Mutating a minibinder against a sugar phosphotransferase

The binder covered a surface where oily side chains from a helix, strands and loops lay among polar and charged ones. The target was protein-N(Pi)-phosphohistidine--sugar phosphotransferase from Lactobacillaceae, or possibly one domain of it.

Target sequence: MLEDYVKPDTVFLQLNVKNRNELFALIAKDLFKKGYVKEGFLDFLTHREDNYPTGLRLESGAVAIPHGDPKFIKKPFVAVVTLEQPIVMQRMDDSNQNLPVDELFVLGLDSGTGHIELLQTIIKLIQQGSFVDQIQATKNEEQVLQVIAETEAAEK

Starting sequence of the 92-residue binder: QKPFEKVIEFRNKNGIKFEIFKSDNGVKITFENPDGNEVTVIVPKKAPAKEVTEIVKKFMDEAKELVDDDDDDFLFMTVEQALLLLFYLLKQ

Predicted starting complex, target first:
Amino acid sequence: MLEDYVKPDTVFLQLNVKNRNELFALIAKDLFKKGYVKEGFLDFLTHREDNYPTGLRLESGAVAIPHGDPKFIKKPFVAVVTLEQPIVMQRMDDSNQNLPVDELFVLGLDSGTGHIELLQTIIKLIQQGSFVDQIQATKNEEQVLQVIAETEAAEK
Amino acid sequence: QKPFEKVIEFRNKNGIKFEIFKSDNGVKITFENPDGNEVTVIVPKKAPAKEVTEIVKKFMDEAKELVDDDDDDFLFMTVEQALLLLFYLLKQ
């Protein structure tokens, strides 16, 4: 399920950025160049996160799940992002709380309602005890895909 | 039985509102359009994943019937987030 949306060229590992806006600009530019998104994706992603933060506190860390708008998506994807240093984001369940995040799953889905099982799968995987740590430790795109495939297979 | 406690609400300027509530036994989502028409679902914490998906799909279909075209963007911006939060709270 998640494995089908994560492509080798939508994996961004150990990025060195200072804040969320720098991160969003970097990945949006690359995704545009690769034909995944249309113009307007960056502005929507930024505005969306400003108003509806996506940070989730987990037992042993934190992730964020920023959302694109289907109208700016050319090819559906989930971008896997790891950072050298955490950035400050806000909690999905309390936008007044800051949350240091060093791992993100950026959603570029081509419909707002057609991907319920994918969303459920993402939440299930990130709450597996070692999944987030395993993704953070990856060194290349093949390892990311392998961790996803193995974790999804173990969940069956 | 413990009552549902509100976790968060999403509200736009047109009067559309999502509220998410949590209890020991499950998660409740309410959706209300500007006219005061409401859809509410309760997802049991122990429900099988397939049942959760079916409940969520029905909720989304009903909520969509309560918005007009001008509010479609708000619905899409908030429904995915509400679902992610629902799934997160069920696993807590």

The binder made most of its contacts through its second helix. All structures and binding changes here were computed by a predictive model, not measured. Mutated residues are always the binder's, and the residues they touch are the target's.

The first design, E80D/L85R, changed the second helix, where E80 lay against target H67 and L119, and L85 against M92 and D93. With these mutations, the binder was predicted to bind far less avidly. D80 gained a salt bridge to R48 and a hydrogen bond to H115 but left L119, while R85 bonded to the backbone of M92 and left D93. The new polar bonds apparently could not make up for the altered packing.

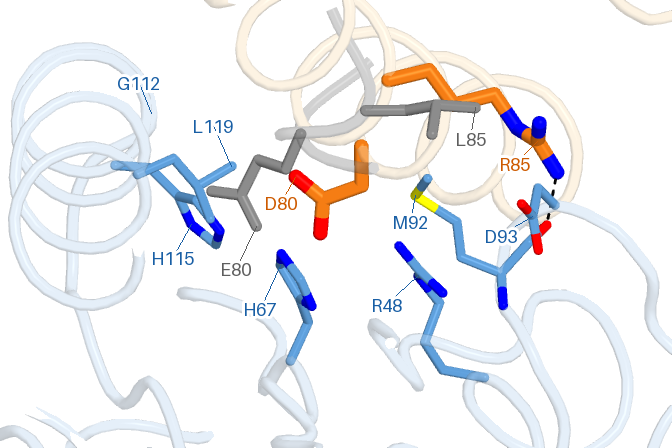
E80D/L85R near target R48, H67, M92 and H115, with old side chains gray, new ones orange and target residues blue. Throughout, dashed lines are the polar contacts of just the one model drawn; the text follows the consensus of the predictions, so the two can differ.

In F10L/F87Y, F10 on the first strand had touched target Y52, and F87 on the second helix had rested on I116, L119, Q120 and I123. The pair left a much weaker predicted binder. The model could not place it reliably, so contacts offered no explanation, though a hydroxyl might suit F87's largely oily site poorly.

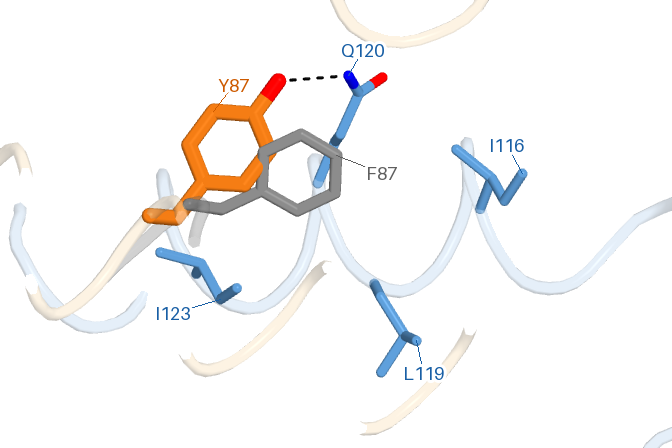
F87Y beside target I116, L119, Q120 and I123.

Q81N/K91G shortened two residues of the second helix. Q81 had hydrogen-bonded to target R48 and the backbone of Y52 and P53, and K91 had touched Q127. Predicted binding strength was higher than for the start, making this the best design so far, and both mutations were kept. N81 preserved those bonds, while G91 scarcely reached Q127. Binder E80 gained a hydrogen bond to target H67, and binder Y88 a backbone bond to Q127. The shorter residues may have let the helix settle better, though neither was tested alone.

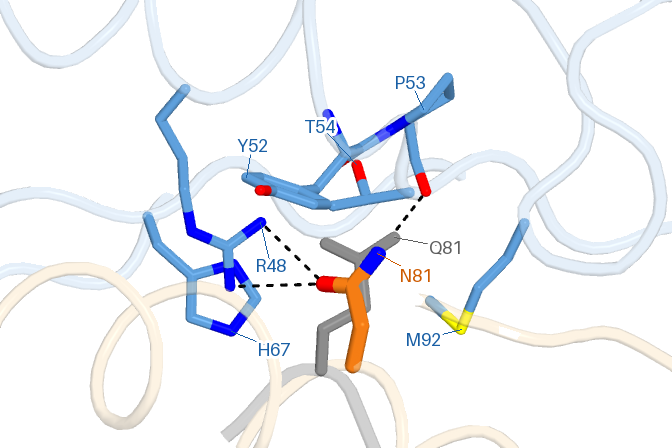
Q81N beside target R48, Y52 and P53.

Next came I8L/F76S. I8, on the first strand, had touched target D93, and F76, on the second helix, had covered F44, P70 and G112. Against the best design so far, this variant lost on predicted affinity. L8 only grazed M92 and D93, and S76 made no lasting contact. Either loss of packing could have been responsible.

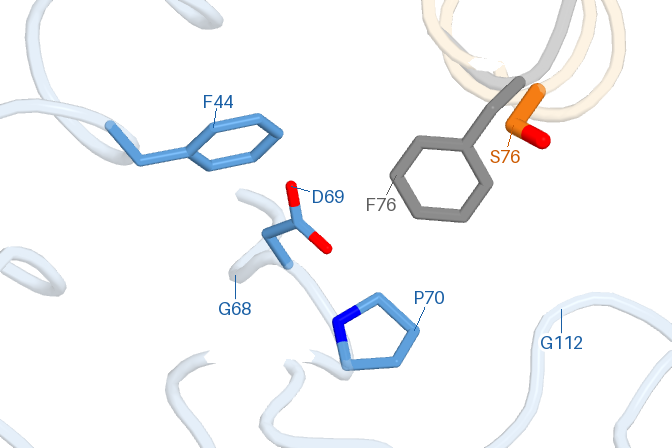
F76S near target F44, P70 and G112.

F76D/L84F replaced the same ring along with L84, which sat among target I65, M92, L119 and I123. The model suggested that this binder might well bind far less avidly. D76 found no stable partner, whereas F84 kept the leucine's contacts and added H67. Crowding at 84 or an acid replacing the ring at 76 were both plausible costs.

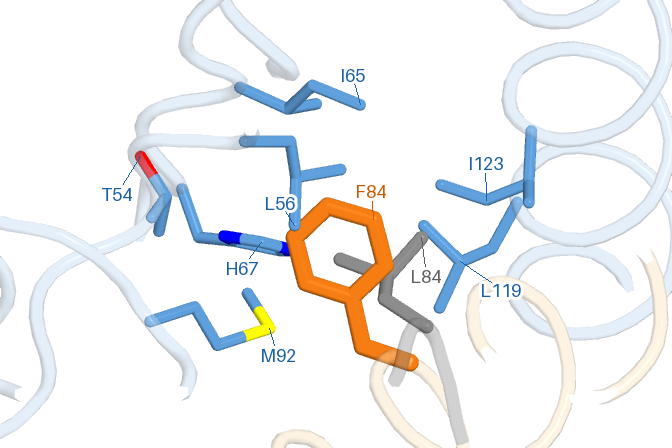
L84F among target I65, H67, M92, L119 and I123.

F10Y/L84A altered the ring against target Y52 and the leucine in that hydrophobic pocket. It left the binder weaker in the prediction. Y10 still touched Y52, but A84 no longer reached I65, and the hydrogen bonds from binder E80 to H67 and binder Y88 to Q127 disappeared. Alanine probably underfilled the pocket.

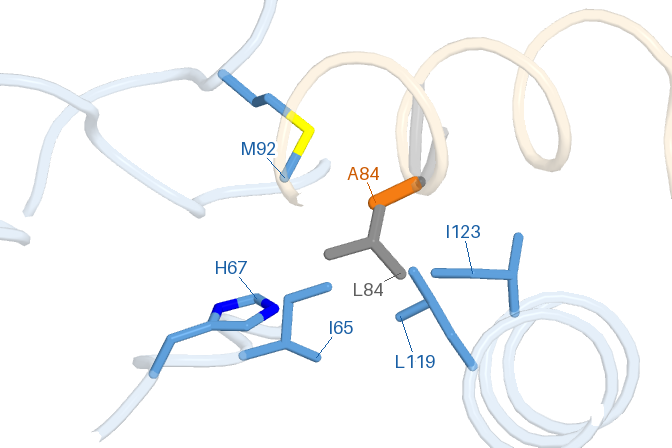
L84A near target I65, M92, L119 and I123.

L84E/L85I changed the pocket leucine and its neighbor, which now touched target D93. Computed binding strength seemed far lower than for the best design so far. E84 kept the pocket contacts and hydrogen-bonded to H67, while I85 shifted to M92. Burying a carboxylate among oily groups strips away its water, a cost the new bond probably did not repay.

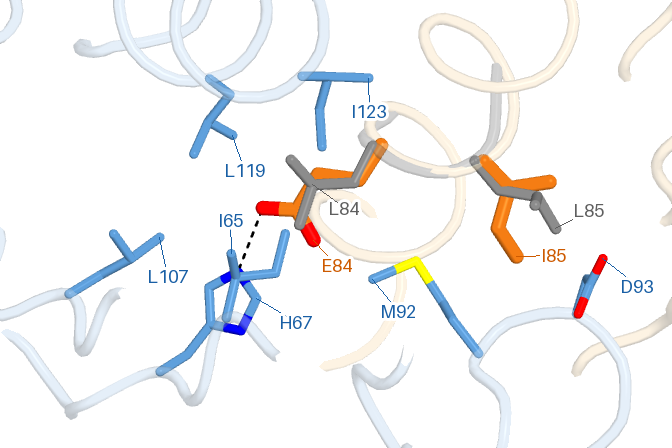
L84E/L85I near target I65, H67, M92 and D93.

L84T/Y88F paired the pocket position with Y88, farther along the helix, which lay on target L56 and R57 and bonded to the backbones or side chains around it, at R57 and Q127. This variant lost to the best design so far on modelled affinity. T84 fell short of I65. F88 touched L56, L58, I123 and Q127, but both hydrogen bonds were gone. A poorly filled pocket and the missing hydroxyl, which could reach the R57 backbone, may each have mattered.

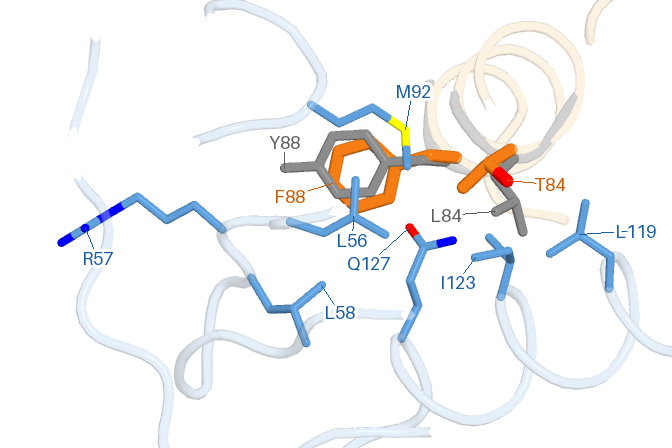
L84T/Y88F near target L56, R57, M92 and I123.

F74D/Y88L removed two rings, F74 against target Y52 and Y88 against L56 and R57. With both gone, the binder was expected to bind much less avidly. D74 hardly met Y52, and L88 touched only I123 and Q127. Binder F10 and F76 also lost contacts, suggesting that the interface had loosened more widely.

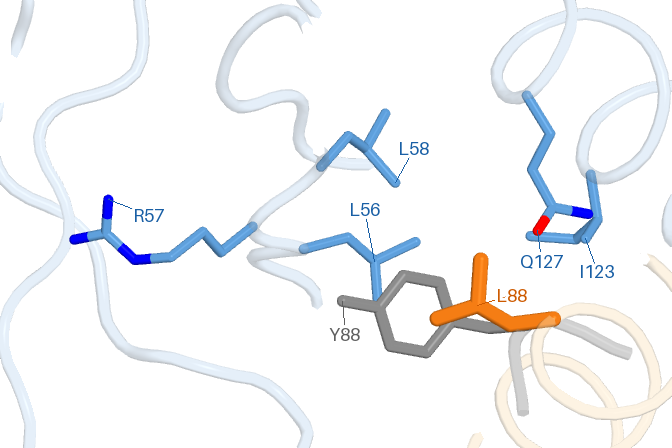
Y88L near target L56, R57, I123 and Q127.

F76Q/F87L replaced the ring over target F44, P70 and G112 and the ring on the target helix from I116 to I123. The result was a far weaker predicted binder. Q76 retained only G112, and L87 lost I116 and L119. Leucine, although hydrophobic, seemed too small to span that stretch of helix.

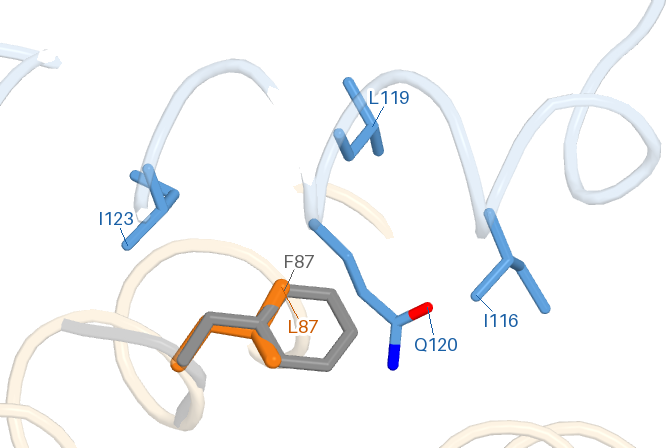
F87L beside target I116, L119, Q120 and I123.

T78M/F87S changed F87 together with T78, which touched target Y52 from the same binder helix. Predicted binding strength was far below that of the best design so far. M78 still met Y52, but S87 reached only I123. Every replacement of F87 had accompanied a large drop, pointing to a need for phenylalanine, although each came with another mutation.

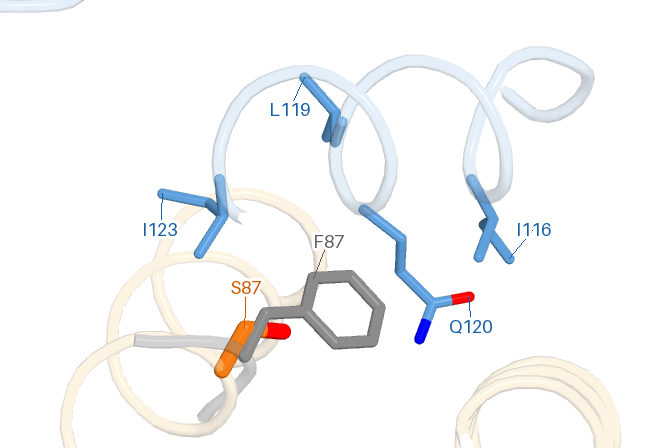
F87S beside target I116, L119, Q120 and I123.

In K64Y/L83V, K64 on the first helix had no consistent target contact, and L83 on the second only brushed target I116. This variant roughly tied with the best design so far on predicted affinity and was not kept. Y64 stayed clear of the target and V83 just grazed L119, so both positions probably contributed little.

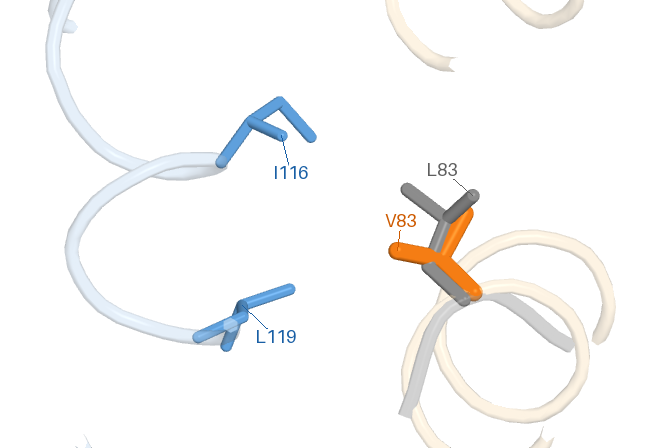
L83V near target I116 and L119.

A49D/T53L changed the first helix, where A49 lightly touched target Q120, and T53 lay against E117 and hydrogen-bonded to Q120. With these mutations, the binder was predicted to bind more avidly, and it became the best design so far. D49 formed a salt bridge with K124 and a backbone hydrogen bond to Q120, despite lying near the like-charged E155. L53 gave up the threonine's bond but spread across I116, E117 and Q120. Charge pairing and broader packing could both have helped.

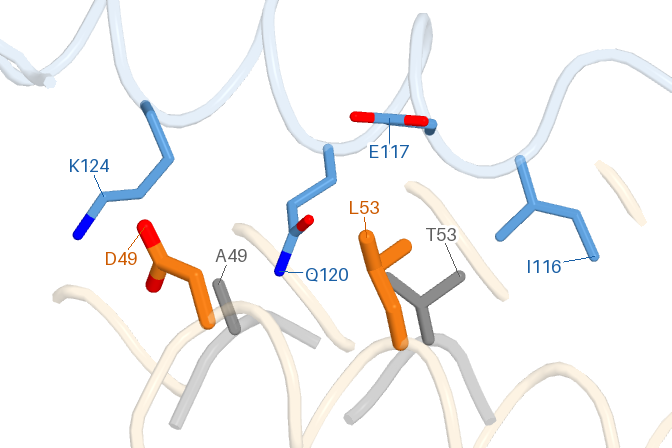
A49D/T53L beside target I116, E117, Q120 and K124.

M77P/Y88L was built on that design. M77, in the second helix, had touched target F44, R48 and Y52, and Y88 still lay on L56 and R57. The mutations left a weaker binder in the model. P77 kept a backbone bond to R48 but lost F44, and proline can also distort a helix. L88 again lost L56 and R57, consistent with a need for tyrosine's reach and hydroxyl.

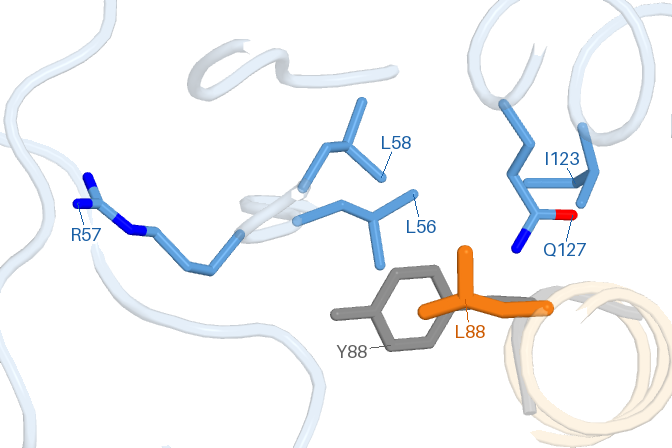
Y88L near target L56, R57, I123 and Q127.

F76S/L83F changed F76, now touching target P70 and G112, and L83, now touching I116. Computed binding strength seemed about level with the best design so far, which stayed in place. S76 again had no lasting contact, and F83 still met I116. F76, already away from F44, may have mattered less here, or F83 may have compensated. The earlier drop with I8L/F76S therefore could not be pinned on serine alone.

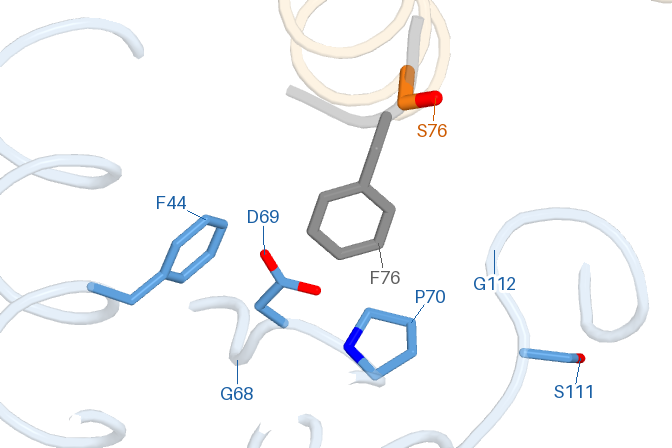
F76S near target F44, P70 and G112.

The best design overall carried A49D/T53L/Q81N/K91G. It had a confidently modelled interface and was predicted to bind far more strongly than the start.

Final sequence: QKPFEKVIEFRNKNGIKFEIFKSDNGVKITFENPDGNEVTVIVPKKAPDKEVLEIVKKFMDEAKELVDDDDDDFLFMTVENALLLLFYLLGQ

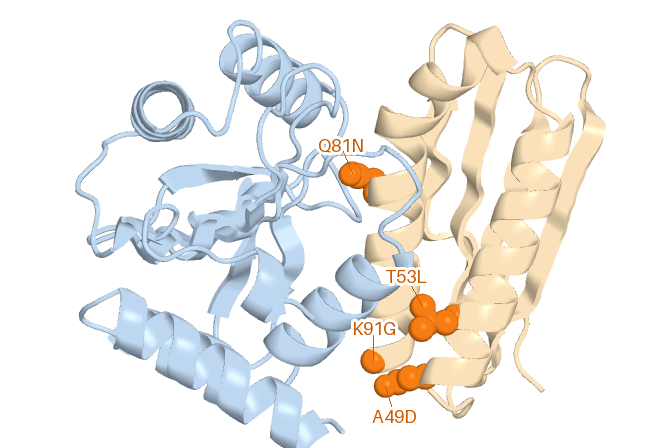
The final complex, with the target pale blue, the binder pale orange and side chains that differ from the start as orange spheres.

Because mutations came in pairs, preferences at single positions remained inferences. The predictions favored a hydrophobic core on the binder's second helix: leucine at 84 in the pocket of target I65, M92, L119 and I123, phenylalanine at 87 along the target helix, and tyrosine at 88 reaching the R57 backbone. Around it, they favored methionine at 77 against target F44, glutamate at 80 by H67, and asparagine at 81 bonding to R48, paired with glycine at 91. On the first helix, they favored an acid at 49 facing target K124 together with leucine at 53. Binder positions 64 and 83 looked tolerant, and 76 depended on context. The changes to avoid, by these predictions, were resizing or charging residue 84, replacing the rings at 87 and 88, and trading close packing for new polar bonds.